Designing a minibinder for an HPr domain protein

The target is an HPr domain-containing protein from unclassified Gammaproteobacteria, and the sequence may cover just one domain. Its binding site is mostly helical, with hydrophobic side chains beside charged ones. Nothing here is measured: all structures and outcomes are computed predictions.

Target sequence: MIRRTLIVQNALGIHTRAAAKLVDTAKQFESDISLTYRKRTINCKSIMGVITLGAQKDDSFDLEITGNDKEDALQAIEQLINNKFGEEA

Starting binder, 90 residues: SKDEEVDRIIIEFWRAYDALPAEIKRKARVDIRVGRTDDGDIVITFIIPLSDSISKESRDAVAALVDRYMERFKREGVVGRAELRETPLQ

Modelled complex:
Amino acid sequence: MIRRTLIVQNALGIHTRAAAKLVDTAKQFESDISLTYRKRTINCKSIMGVITLGAQKDDSFDLEITGNDKEDALQAIEQLINNKFGEEA
Amino acid sequence: SKDEEVDRIIIEFWRAYDALPAEIKRKARVDIRVGRTDDGDIVITFIIPLSDSISKESRDAVAALVDRYMERFKREGVVGRAELRETPLQ
Repeated sequence: MIRRTLIVQNALGIHTRAAAKLVDTAKQFESDISLTYRKRTINCKSIMGVITLGAQKDDSFDLEITGNDKEDALQAIEQLINNKFGEEA
Repeated sequence: SKDEEVDRIIIEFWRAYDALPAEIKRKARVDIRVGRTDDGDIVITFIIPLSDSISKESRDAVAALVDRYMERFKREGVVGRAELRETPLQ
């Protein structure tokens, strides 16, 4: 199991477009992936779940990954967040 | 499940939007809001900006894309709405 605290870096936060990219990325991996923000834990493979978080720029959230490809999943998700979900700001 | 189909359609919409020419997208940003009725039914709201800087060509292209995906949601029994705004919601 991997636990990592990540910080939202894109100006608009985890809105529907960013959520879709996150979920699309997470679905590529067999591992179970969950996000916890302000004591709410959701499945990172569900857009309906992810959008309920309402995380904004500079907010932190906790990622938890369990499974055989957990390191690869972490790398992909961390890279997506660090690239601001492909947004210019 | 219906949630999984909605997720798939949203992902496909953003892929189609991202495939639009950059000049179309530059000033015609769209957003999607997902909600539920009191009965638990999914409501999809497309938010289309009403900026004077958006060309008619860009507005028409985005509107056509939105209309196409509203029809896809309708086939899945999902309520689709379009809302015009001066700026997209964050």

The binder meets the target mainly through its first helix and first strand. Every mutation is in the binder, and each candidate is built from and compared with the best design so far.

1. Binder Asp7 packs against target Ile47 and hydrogen-bonds to its backbone, while binder Arg33 makes no steady contact. What do D7A and R33W do? Predicted affinity decreases sharply, and no reliable binding arrangement emerges. Alanine cannot make that side-chain hydrogen bond, a plausible cause, though Trp33 may contribute.

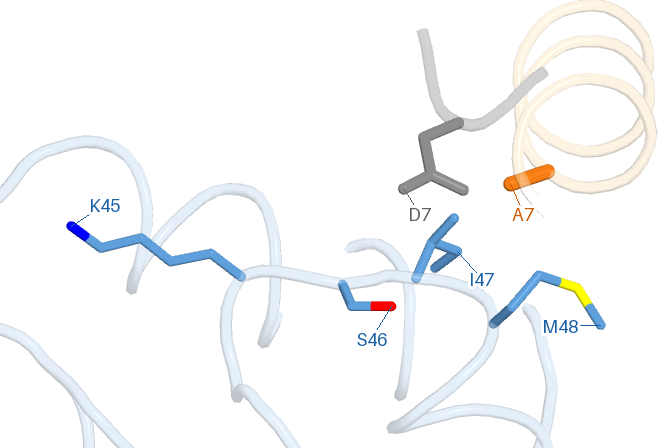
D7A near target Ser46, Ile47 and Met48, with the old side chain gray, the new one orange and target residues blue. Only one of the repeated predictions is pictured each time, with dashes for its possible hydrogen bonds; a bond that most other predictions lack is treated as absent in the text.

2. Binder Ile10 rests on target Ile47, and binder Asp18 forms a salt bridge with target Arg17. How do I10V and D18S fare? The pair is predicted to be severely damaging, leaving the placement uncertain. Valine only trims a hydrophobic side chain, so serine's lack of charge seems the likelier cause.

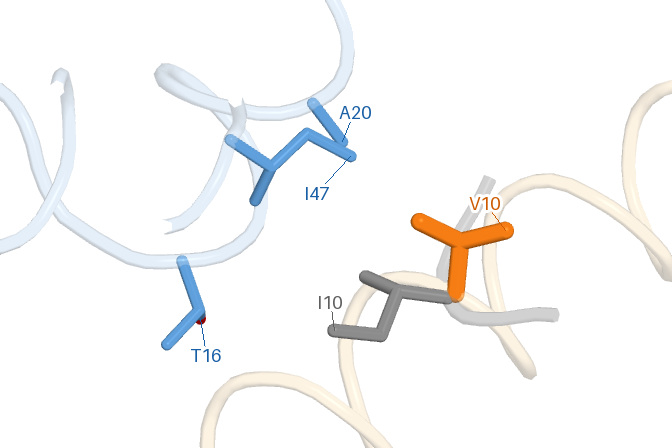
I10V beside target Thr16, Ala20 and Ile47.

3. Binder Arg15 pairs with target Asp24, and binder Val34 lies against target Met48 and Ile51. What follows from R15K and V34I? Predicted affinity increases, and both are carried forward. The new residues keep the same partners. Isoleucine's extra carbon may fill the hydrophobic patch better, but either mutation could be responsible.

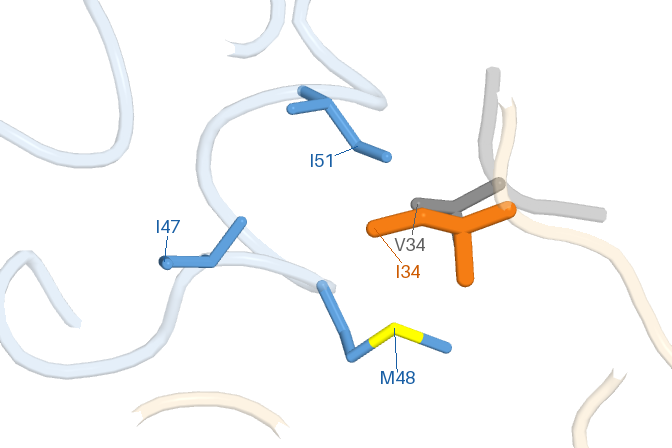
V34I with target Ile47, Met48 and Ile51.

4. Binder Asp7 still holds target Ile47, and binder Asp18 now bridges target Arg17 and Lys21. What happens with D7N and D18E? Predicted affinity decreases steeply, with no dependable model of the complex. Asparagine removes a charge and glutamate lengthens a side chain, and either might upset closely fitted polar contacts.

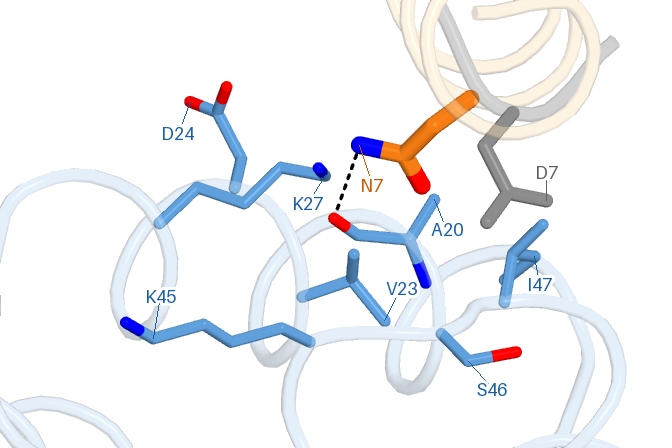
D7N among target Asp24, Lys27, Ser46 and Ile47.

5. Binder Ile11 packs on target Asp24 and Ile47, one helical turn from binder Asp7 and its hydrogen bond. What is the effect of D7Y and I11H? They are predicted to be damaging. Tyr7 reaches target Val23, Asp24, Lys27 and Ile47, hydrogen-bonding to Asp24, but His11 only grazes Asp24. The binder shifts, and its Asp3 gains hydrogen bonds, but salt bridges to target Asp24 and Lys21 disappear. The new contacts apparently cannot repay those lost.

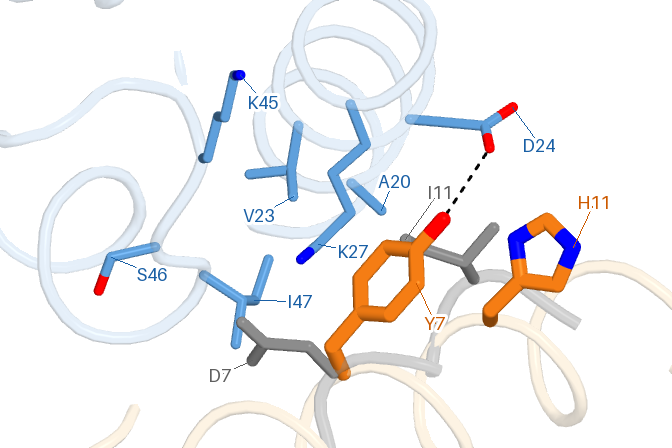
D7Y and I11H facing target Val23, Asp24, Lys27 and Ile47.

6. Binder Glu4 has no steady partner, and binder Arg29, in a loop, leans on target Leu12. Do E4D and R29A matter? They are predicted to be tolerated, with about the same affinity, and are not kept. Neither new residue makes a steady contact, suggesting that the Leu12 contact adds little.

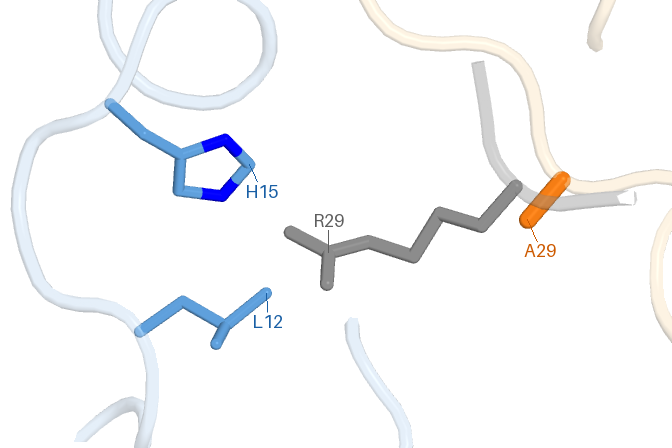
R29A near target Leu12 and His15.

7. Binder Ile32 packs on target Thr16 and hydrogen-bonds to it through its own backbone, while binder Ser53 has no steady partner. What about I32Q and S53V? This candidate is predicted to be advantageous and becomes the best design so far. Gln32 keeps both interactions, Val53 makes no steady contact, and binder Tyr17 gains packing on target Arg17. These contacts do not reveal which mutation helps.

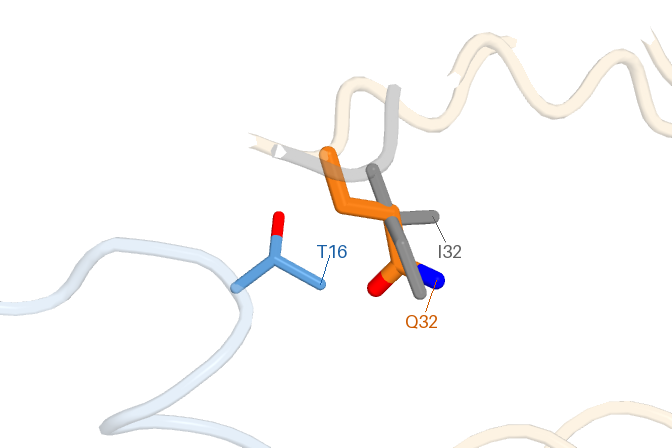
I32Q next to target Thr16.

8. Binder Trp14 lies against target Arg17 and Ala20, and binder Ser51 has no lasting contact. How does a candidate with W14F and S51A compare? Predicted affinity decreases greatly, and the binder cannot be placed with confidence. Phenylalanine's smaller ring may cover too little surface, although Ala51 is not ruled out.

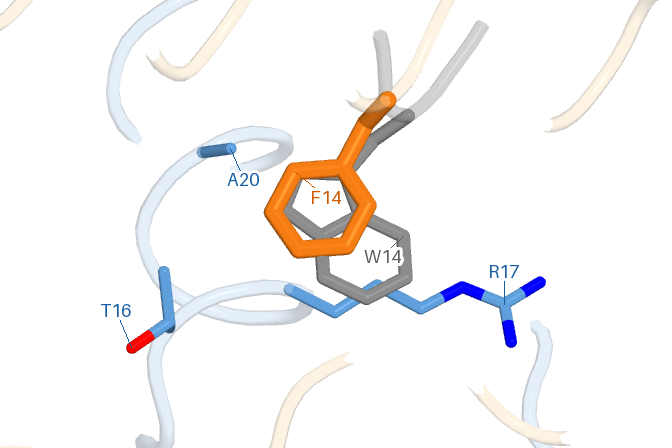
W14F with target Thr16, Arg17 and Ala20.

9. Binder Ile10 touches target Ile47, and binder Lys15 pairs with target Asp24. Where do I10V and K15D lead? Predicted affinity increases, so both are retained. Val10 still touches Ile47, while Asp15 switches to target Lys21 despite the like charge of Asp24 nearby. Binder Asp7 gains a salt bridge to target Lys27, though binder Tyr17 and Ile34 lose packing on target Arg17 and Ile51, respectively. The new charge pairs may explain the gain. Valine's acceptability here also points toward D18S as the problem in candidate 2.

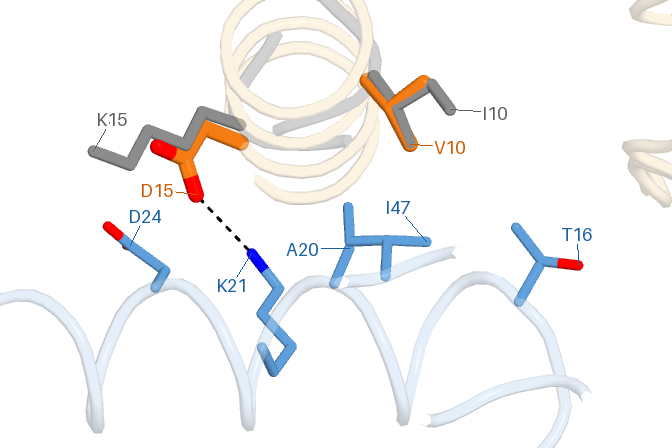
I10V and K15D near target Lys21, Asp24 and Ile47.

10. Binder Trp14 still covers target Arg17 and Ala20, whereas binder Ala64, in the third helix, has no steady partner. What comes of W14F with A64G? The combination is predicted to be highly damaging and gives no trustworthy arrangement. Glycine can weaken a helix, but the smaller ring is the feature shared with candidate 8.

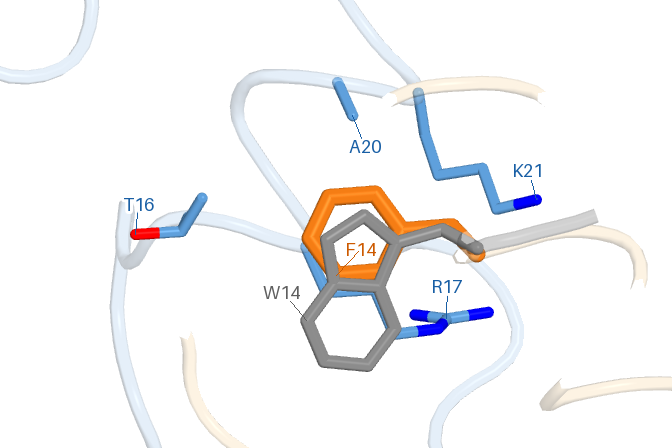
W14F, laid onto the earlier design's pose, by target Arg17 and Ala20.

11. Binder Asp18 bridges target Arg17 and Lys21, and binder Ile34 now packs on target Thr16 and Met48. How do D18E and I34F play out? A large decrease in affinity is predicted, with the binder's position unresolved. Glutamate may reach too far, as suspected in candidate 4, or phenylalanine may crowd the patch.

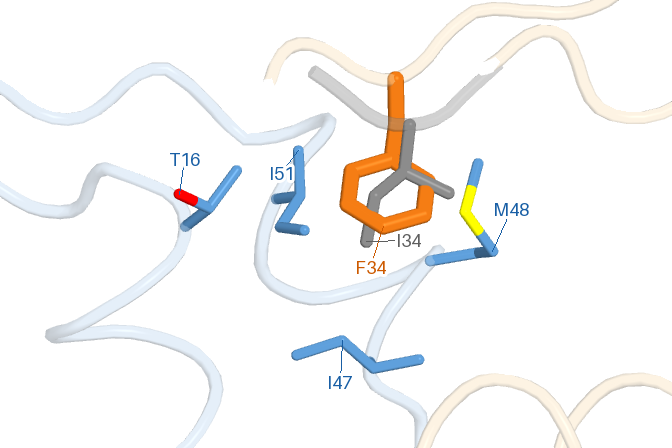
I34F among target Thr16, Ile47, Met48 and Ile51.

12. Binder Asp39 is a loop residue without steady contacts, and binder Trp14 packs on target Arg17 and Ala20. What does pairing W14F with D39R do? Predicted affinity decreases drastically, again without a reliable complex. The same result with three different companion mutations strongly suggests that the site needs tryptophan's larger ring system.

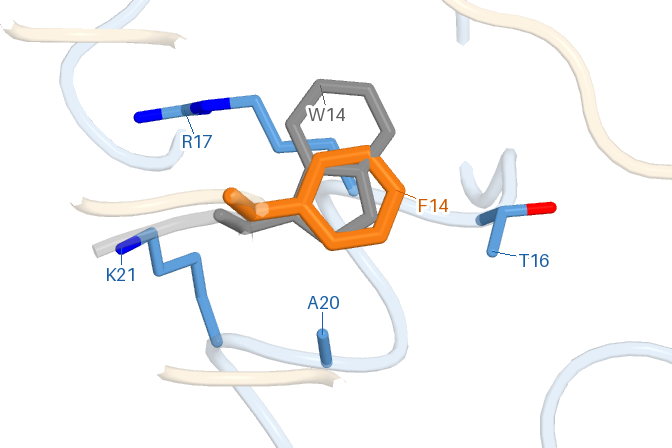
W14F, overlaid on the earlier design's pose, near target Arg17, Ala20 and Lys21.

13. Binder Ile11 packs on target Ala20, Asp24 and Ile47, while binder Arg36 brushes target Met48. What changes with I11N and R36N? These mutations are predicted to be very damaging. Asn11 only skims Ala20 and Asp24, and Asn36 has no steady contact. The binder shifts, gaining hydrogen bonds through its Asp3 but losing its Asp7 hydrogen bond and some packing by its Val10 and Trp14. A polar residue at position 11 probably undermines the hydrophobic center.

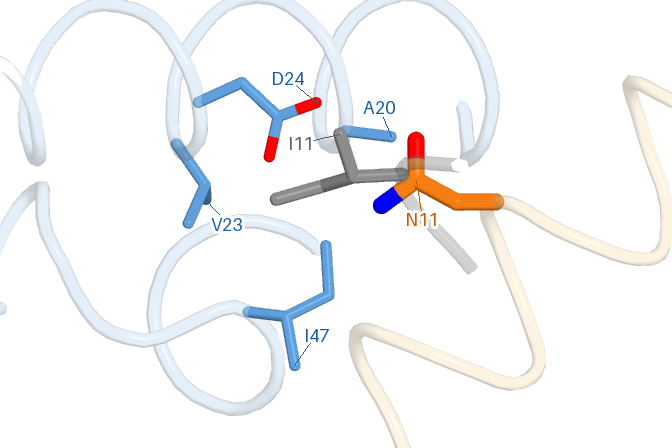
I11N opposite target Ala20, Asp24 and Ile47.

14. Binder Ile11 sits on target Ala20, Asp24 and Ile47, and binder Asp15 pairs with target Lys21 close to Asp24. What results from I11Y and D15N? Predicted affinity decreases sharply, and no convincing placement is found. Tyrosine may be too bulky, and neutral asparagine cannot form the salt bridge, but their effects cannot be separated.

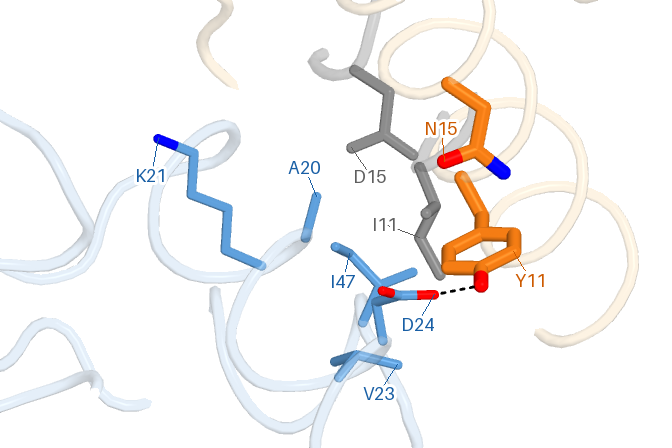
I11Y and D15N with target Ala20, Lys21, Asp24 and Ile47.

15. Binder Glu4 now grazes target Lys27, and binder Gln32 packs on and hydrogen-bonds to target Thr16. What do E4D and the reversion Q32I bring? They are predicted to be strongly damaging. Both positions keep their contacts, and binder Ile34 merely trades target Thr16 for Ile51, so the contacts do not explain the drop. Since E4D was tolerated in candidate 6, losing glutamine is the likelier cause.

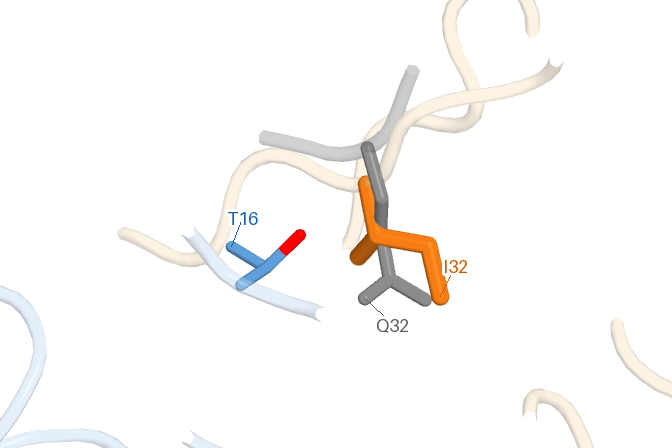
Q32I beside target Thr16.

16. Binder Asp7 bridges to target Lys27, packs on target Ile47 and hydrogen-bonds to its backbone. Binder Arg26 has no steady partner. How do D7N and R26K turn out? Predicted affinity decreases by a wide margin. Asn7 retains only the packing, Lys26 makes no steady contact, and binder Asp15 loses target Lys21. Aspartate's charge and hydrogen bond probably help position the helix, consistent with every replacement tried there.

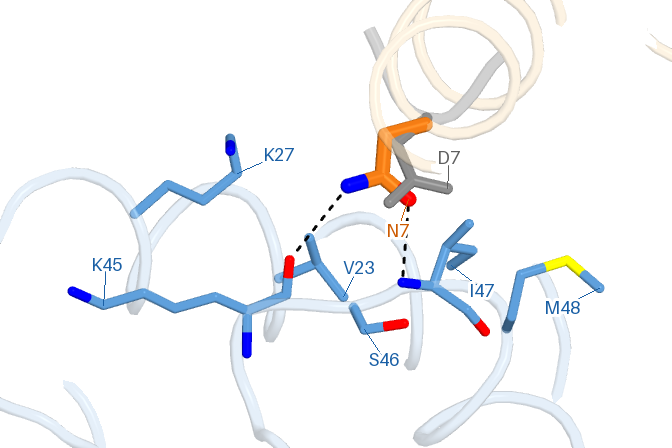
D7N near target Lys27, Ser46 and Ile47.

The best design overall is candidate 9, with a confidently modelled interface and far higher predicted affinity than the start. It differs from the start by I10V, R15D, I32Q, V34I and S53V.

Final sequence: SKDEEVDRIVIEFWDAYDALPAEIKRKARVDQRIGRTDDGDIVITFIIPLSDVISKESRDAVAALVDRYMERFKREGVVGRAELRETPLQ

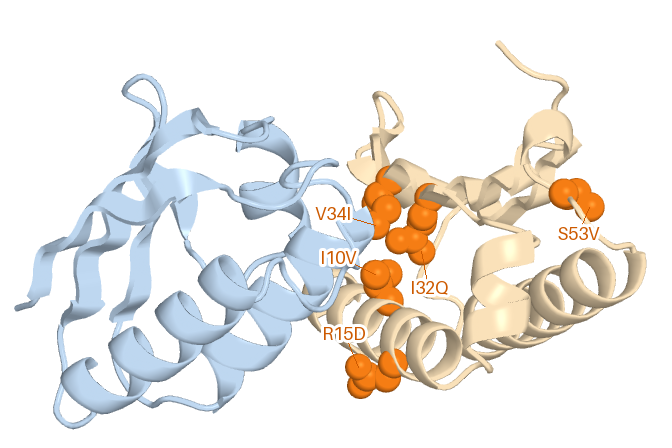
The final complex, with the target pale blue, the binder pale orange and side chains that differ from the start as orange spheres.

The predictions favor a binder helix with a hydrophobic center and acidic flanks. Binder Val10 and Ile11 cover target Ile47, and binder Trp14 spans target Arg17 and Ala20. Around them, binder Asp7 engages target Lys27 and the Ile47 backbone, and binder Asp18 bridges target Arg17 and Lys21. Binder position 15 can pair with either target Lys21 or Asp24, and the best design uses aspartate. On the binder's strand, the predictions favor Gln32 against target Thr16 and a branched aliphatic residue such as Ile34 against target Met48.

Because the mutations came in pairs, these preferences are inferences. The predictions argue against replacing binder Asp7 or Asp18, even with close relatives, shrinking Trp14, putting polar or aromatic residues at position 11, and enlarging position 34 to phenylalanine.